Target, a bacterial regulatory protein: MKLPIDTTGMTFLAAGPPEPVLDYESKTPKVDENGAPLHSVQLVALNDGGAEVISVKVAGQPKGVSQGTTVKVAGLVATPWSMGDRSGVAYRADQIEPSQASRSAS

Starting binder, a nanobody (VHH): EVQVVESGGGLVQPGGSLRLSCAASGFTSGQILIAMGWYRQAPGNQHERVAIILLDGNTEYPDSVKGRFTISRDNAKNTGYLQMNSLKSEDTAVYYCATYGLVGGRTVEHYWGQGTQVTVSS

This is the structural model for those sequences.
């Protein structure tokens, strides 16, 4: 079951650069249904009482994203999974891009 | 260990201003201070975030304080500031500085200070 996430009131910043997602067995890039290579970005998600790091998959390579970059995340979807007595959540987004650059502070 | 200390609270009349300071220390070389925020709590209420500044300089404020409060940080000293202007009686609360440290690129640790009282009263 895919669970769309309402990102209103959430702030995201990258914990590191985008990294390609590889198939473990073949060592080739995993791709989406359109053949676009998948990348994974570790994001710090901040909200009104907490912070956590989530790993978010996105098609293509997000540009201009490095550790500490504040990002906008579009189409964030959580997919809960379970396998025996292990469980977790897989995250995917349609787009991850830097927030607007605002450097004129004083 | 990480320590967070707030200062600058006090009693002020409505329409007045205060500047709060937050000094953070004790971060190790493996930790990155990725965000610094200010929260407030009035008696009987849950805490509320009133400002946050992120590593790349982006800031966020709720509508209740936008245009009146300004957060800043001195990257060289791991010190943050909250300039509070046009204060109102509903701004009366204990104000807490919170810091967010990214450890090893995988875990966020959250450190709070002890709080500083701000009282806005005639």
């Amino acid at each position: 079951m895919k669970l769309p996430i309402d990102t209103t009131g959430m702030t995201f910043l990258a914990a590191g650069p985008p990294e390609p997602v590889l198939d473990y067995e073949s060592k080739t890039p995993k791709v989406d249904e359109n053949g676009a290579p998948l990348h994974s970005v570790q994001l710090v998600a901040l909200n009104d009482g907490g912070a956590e790091v989530i790993s978010v998959k996105v098609a293509g390579q997000p540009k201009g994203v490095s550790q500490g970059t504040t990002v906008k995340v579009a189409g964030l979807v959580a997919t809960p999974w379970s396998m025996g007595d292990r469980s977790g959540v897989a995250y995917r987004a349609d787009q991850i891009e830097p927030s607007q650059a605002s450097r004129s502070a004083s | 260990e990480v320590q967070v200390v707030e200062s600058g609270g006090g009693l002020v009349q409505p329409g007045g201003s205060l500047r709060l300071s937050c000094a953070a220390s004790g971060f190790t070389s493996g930790q990155i201070l990725i965000a610094m925020g200010w929260y407030r709590q009035a008696p009987g209420n849950q805490h509320e975030r009133v400002a946050i500044i992120l590593l790349d300089g982006n800031t966020e404020y709720p509508d209740s304080v936008k245009g009146r409060f300004t957060i800043s940080r001195d990257n060289a000293k791991n010190t943050g500031y909250l300039q509070m202007n046009s204060l109102k009686s509903e701004d009366t609360a204990v104000y807490y500085c919170a810091t967010y440290g990214l450890v090893g690129g995988r875990t966020v640790e959250h450190y709070w200070g002890q709080g500083t009282q701000v009282t806005v009263s005639s």

The site spans target strands and their adjoining loops. Binder I34 in CDR1 rests on target L13 and V44. In CDR2, binder L54 lies against target T11, L13 and T70, while binder D56 and E60 hydrogen-bond to target T70 and T11, respectively. In CDR3, binder Y100, L102 and V108 cover a nonpolar patch of target A15, V44, L46 and A51.

All structures and binding effects here are computed, and only experiments could confirm them. Numbering is sequential along each chain, with no antibody scheme. Each trial modifies the template, the best design so far.

## Trial 1: L54F and D56G

With L54F and D56G, this binder is predicted to grip the target worse. In the template, binder L54 sits among target T11, L13 and T70, and binder D56 hydrogen-bonds to that T70. The variant has no reliable pose. Crowding by phenylalanine or loss of the aspartate's bonds could each be responsible. Neither replacement is kept.

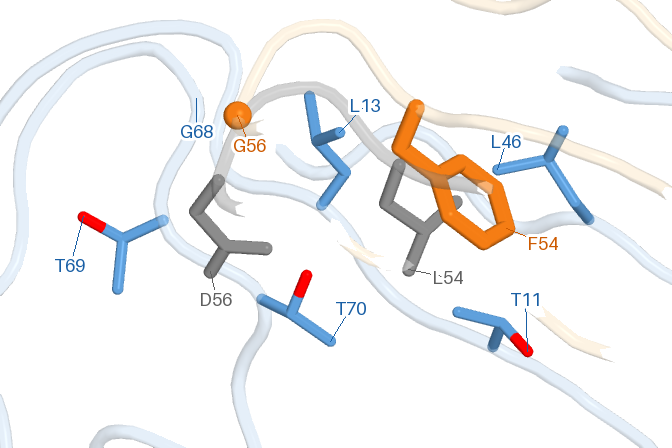
L54F and D56G near target T11, L13 and T70, with old side chains gray, new ones orange and target residues blue. In every panel, a dashed line is a polar contact in that particular model; the discussion ignores those that don't recur across predictions.

## Trial 2: T107I and V108Y

The pair under evaluation is T107I and V108Y, and the result is a far looser predicted binder than the template. Binder T107 only grazes target V53, whereas binder V108 fits against target V44 and A51. The variant cannot be placed confidently. Tyrosine may be too large for the valine's space, though its effect is not isolated. The template stands.

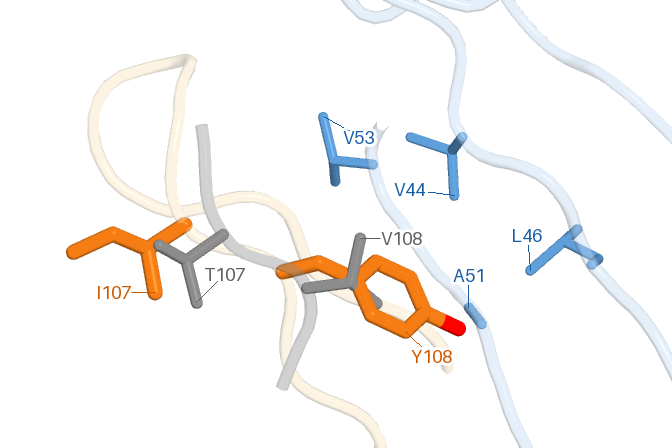
V108Y and T107I beside target V44, L46, A51 and V53.

## Trial 3: I34L and G105Y

Once I34L and G105Y are made, the modelled interaction is undermined. Binder Y105 settles on target A15 and G16, where glycine hardly reaches, but binder L34 keeps target V44 while losing L13. The changed branching may cost more than the ring adds, although the two effects cannot be separated. Both replacements are dropped.

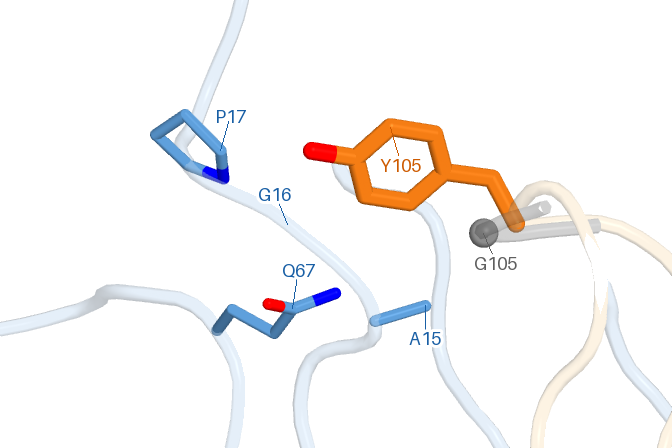
G105Y beside target A15, G16, P17 and Q67.

## Trial 4: R106K

With R106K, the predicted grip is about the same. Arginine and lysine at this CDR3 position both just brush target V53, so exchanging one long, positive side chain for another probably changes little. The template keeps R106.

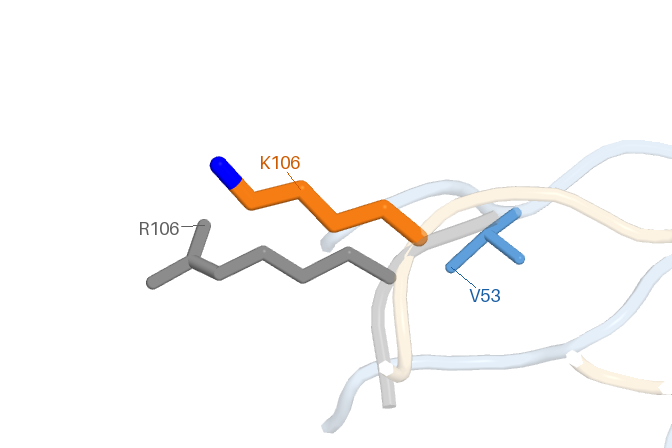
R106K beside target V53.

## Trial 5: Y100V and T107I

This trial evaluates Y100V with T107I, and the computed binding is looser than the template's. Binder Y100 lies on target L46 and A51, while binder T107 is marginal. No dependable pose emerges. Valine plausibly lacks the ring's reach, but T107I may contribute too. Neither is retained.

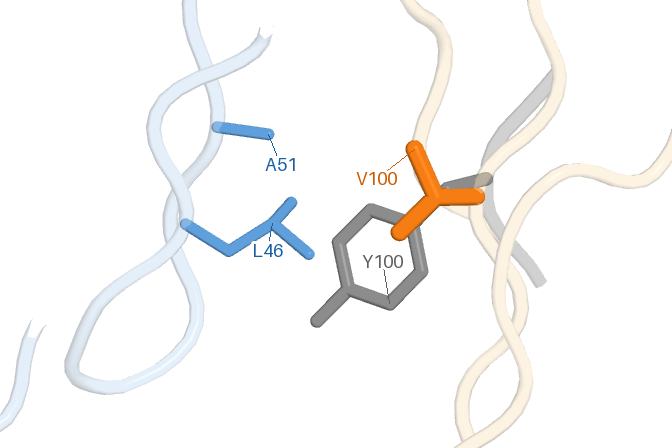
Y100V beside target L46 and A51.

## Trial 6: G105R

Once G105R is made, the predicted interaction is strengthened. Binder G105 scarcely meets target A15, whereas arginine lies along target A15 and G16 and forms a salt bridge with target E19. Its long chain and positive tip appear to suit a loop of small residues with an acid nearby. This variant becomes the template.

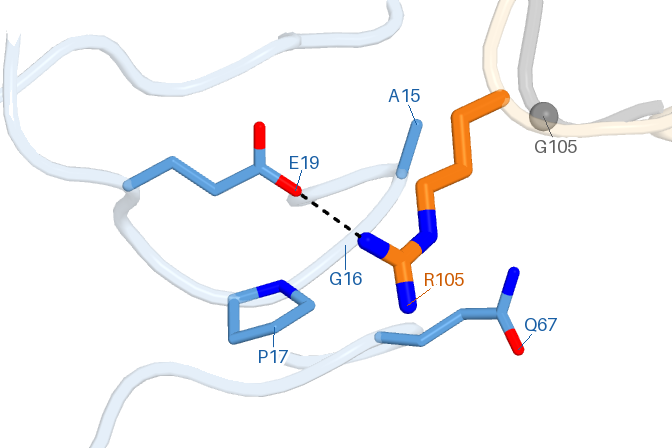
G105R beside target A15, G16, P17 and E19.

## Trial 7: D56S

With D56S, this binder is expected to grip the target worse. Binder D56 packs against target T69 and T70 and hydrogen-bonds to both the backbone and side chain of the latter. Serine keeps the side-chain bond but loses the backbone bond and the packing, probably because it is shorter. Binder I34 also loses target L13. The template keeps D56.

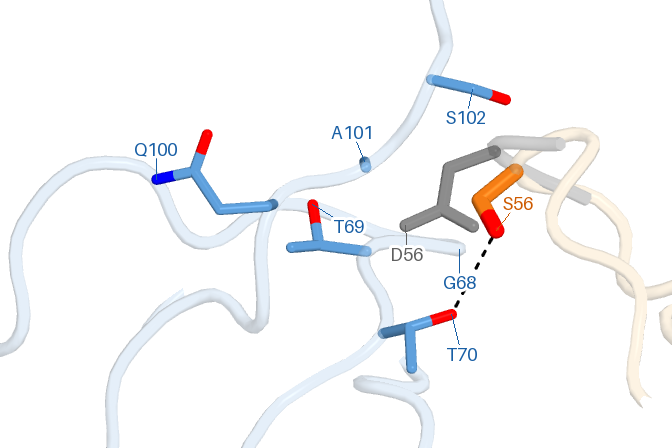
D56S beside target G68, T69, T70 and Q100.

## Trial 8: D56N and R106M

Under evaluation are D56N and R106M, which give a far looser predicted binder than the template. The variant's placement is uncertain. Asparagine exchanges an acceptor oxygen for a donor group and removes the charge, which could disrupt the bonds to target T70. Binder R106 only skims target V53, making its replacement the less likely cause, though still a possible one. Both are discarded.

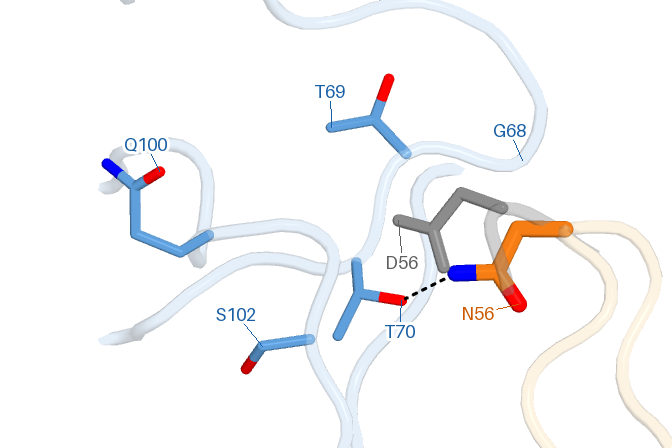
D56N beside target G68, T69, T70 and Q100.

## Trial 9: E60A and Y100R

Once E60A and Y100R are made, the computed interaction is severely undermined. Alanine cannot form the hydrogen bond that binder E60 makes with target T11, and arginine brings charge to a position facing nonpolar target L46 and A51. Either could be costly, but there is no trustworthy pose to inspect. The template is unchanged.

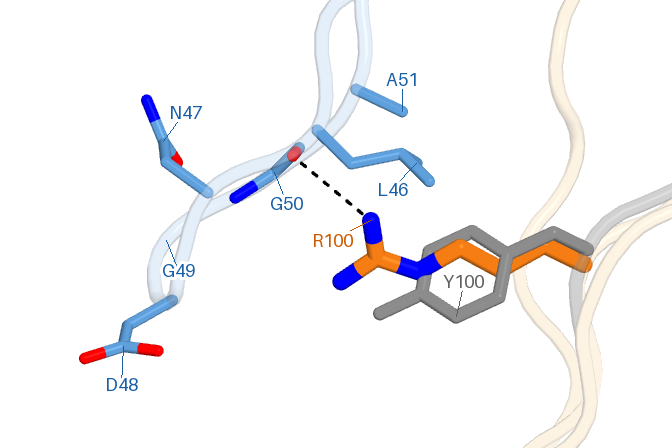
Y100R beside target L46, D48, G49 and A51.

## Trial 10: R106E and H110Y

With R106E and H110Y, this binder is predicted to grip the target better. Binder H110 barely reaches target G49, while tyrosine rests on target G50, where the absence of a side chain may let a ring approach. Binder E106 stays peripheral, near target Q42 and V53. Elsewhere, binder N58 gains packing and a hydrogen bond with target Q100. Neither replacement can be credited alone, and both enter the template.

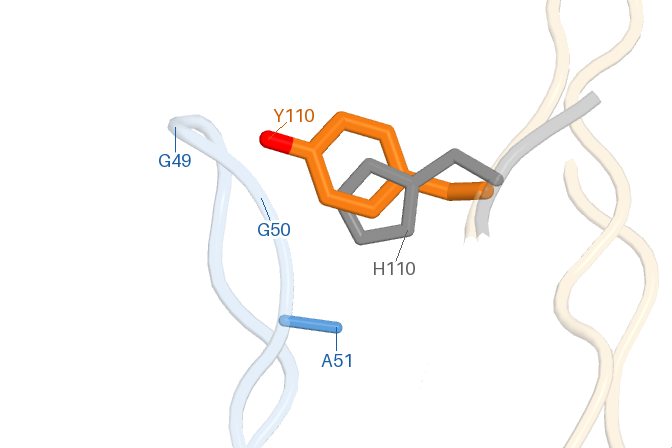
H110Y beside target G49, G50 and A51.

## Trial 11: T107Y

The replacement evaluated is T107Y, and the modelled binding is looser than the template's. Tyrosine, like threonine, makes only glancing contact with target V53. Neighbouring binder V108, however, loses the packing it has on target E52 and V53 in this template. The ring may shift CDR3 in this setting while adding little itself. T107 stays.

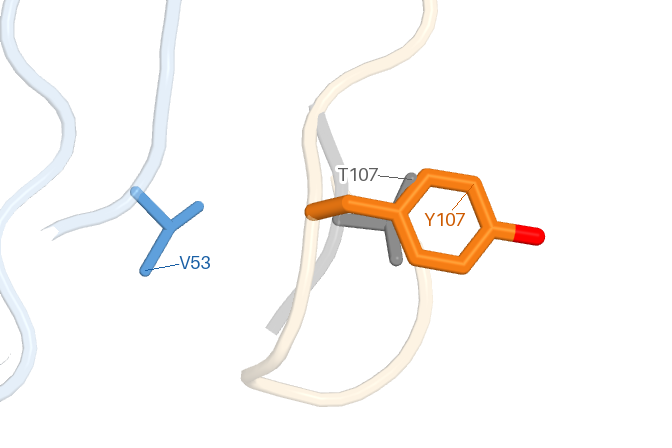
T107Y beside target V53.

## Trial 12: Y100N

Once Y100N is made, the predicted interaction is greatly weakened. The variant yields no reliable pose, but a short, polar asparagine is unlikely to cover target L46 and A51 as tyrosine does. A need for a broad ring would also fit the losses in the pairs containing Y100V and Y100R. The template keeps Y100.

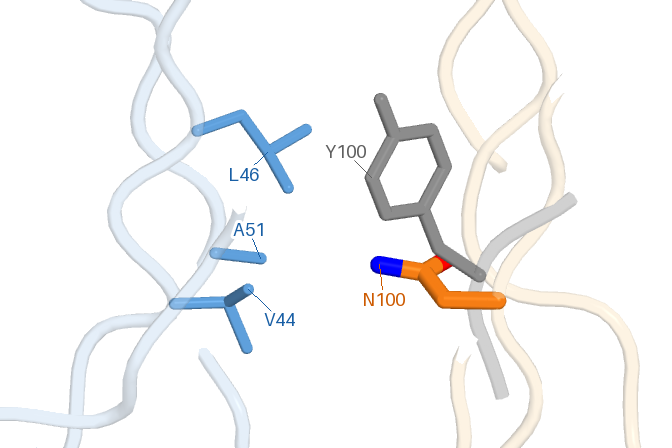
Y100N, laid onto the earlier design's pose, beside target V44, L46 and A51.

## Trial 13: S29P and Y110S

With S29P and Y110S, this binder is computed to grip the target better. Binder position 29, in CDR1, has no steady target contact before or after. Binder S110 gives up the ring's packing on target G50 and only grazes target G49, while binder Y100 gains a hydrogen bond to that glycine's backbone. Serine may make room for this bond, or proline may stiffen CDR1. Both are carried forward.

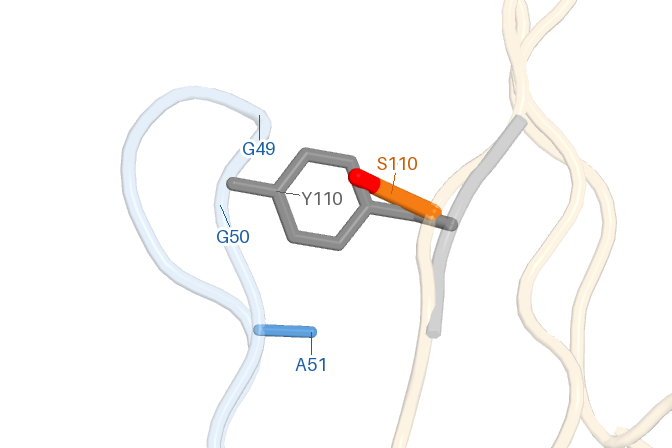
Y110S beside target G49, G50 and A51.

## Trial 14: T59R and L102K

Here T59R and L102K are evaluated, and the result is a far looser predicted binder than the template. Binder position 59 loses a faint contact with target R103. Binder K102 still meets target A15, but binder R105 loses its packing on target A15 and G16, and binder L54 loses target L13. A new positive charge near binder R105 might unsettle CDR3, though T59R may share the responsibility. Neither is kept.

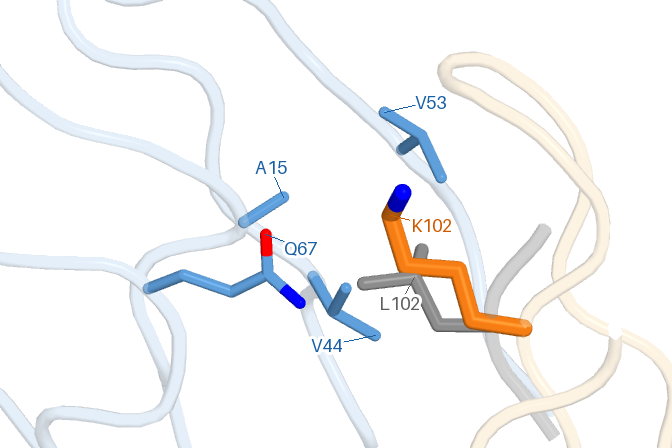
L102K beside target A15, V44, V53 and Q67.

## Trial 15: D56T

Once D56T is made, the modelled interaction is sharply undermined. Threonine merely brushes target G68, T69 and T70, without the aspartate's hydrogen bonds, and binder N58 also loses its packing on target T70. A short, branched side chain seems unable to reproduce the carboxylate's reach and geometry. The template retains D56.

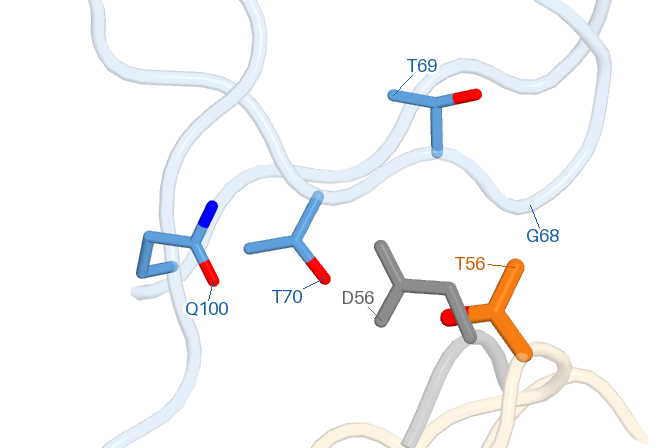
D56T beside target G68, T69, T70 and Q100.

## Trial 16: L55M and T107Y

With L55M and T107Y, the expected grip is about the same. Binder M55 lies on target G68 as leucine does, binder Y107 remains marginal at target V53, and binder L102 gains contact with target Q67. Since T107Y alone is unfavorable in trial 11, methionine or the altered template may offset it, but the contacts do not settle which. The template stands.

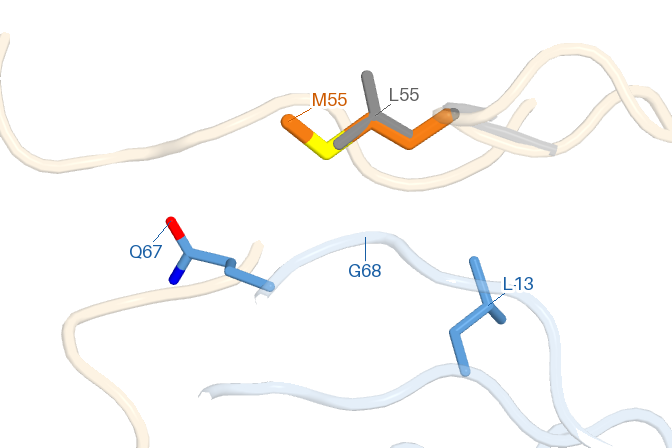
L55M beside target L13, Q67 and G68.

## The best-ranked design

Final template: EVQVVESGGGLVQPGGSLRLSCAASGFTPGQILIAMGWYRQAPGNQHERVAIILLDGNTEYPDSVKGRFTISRDNAKNTGYLQMNSLKSEDTAVYYCATYGLVGRETVESYWGQGTQVTVSS

This design carries S29P, G105R, R106E and H110S. It is predicted to bind far better than the start, with moderate confidence in the modelled interface.

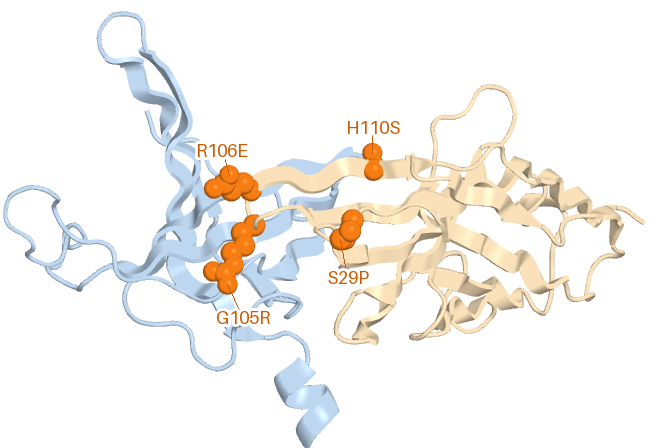
The whole final complex, with the target pale blue, the binder pale orange and side chains that differ from the start as orange spheres.

## What this target wants

In CDR2, the predictions favor aspartate at binder position 56, bonded to the backbone and side chain of target T70. Serine is worse and threonine far worse, as is a pair containing asparagine. Around it, the best model has nonpolar binder L54 on target L13, and polar binder N58 and E60 bonded to target Q100 and T11, respectively.

In CDR3, they favor tyrosine at binder position 100, covering target L46 and A51 and bonding to the backbone of target G49. Arginine is preferred over glycine at binder position 105, along target A15 and G16. In the final model its backbone bonds to target Q42 and the salt bridge to target E19 is absent, so the benefit may not depend on that charge pair. Aliphatic binder I34, L102 and V108 cover target V44, A15 and their surroundings, although none is tested alone.

The predictions argue against losing binder D56 or Y100 and, less certainly, against aromatic bulk at binder positions 54 and 108 or positive charge at 100 and 102. Binder positions 106 and 110, at the rim, appear to accept quite different side chains, while no variant changing position 107 improves predicted binding.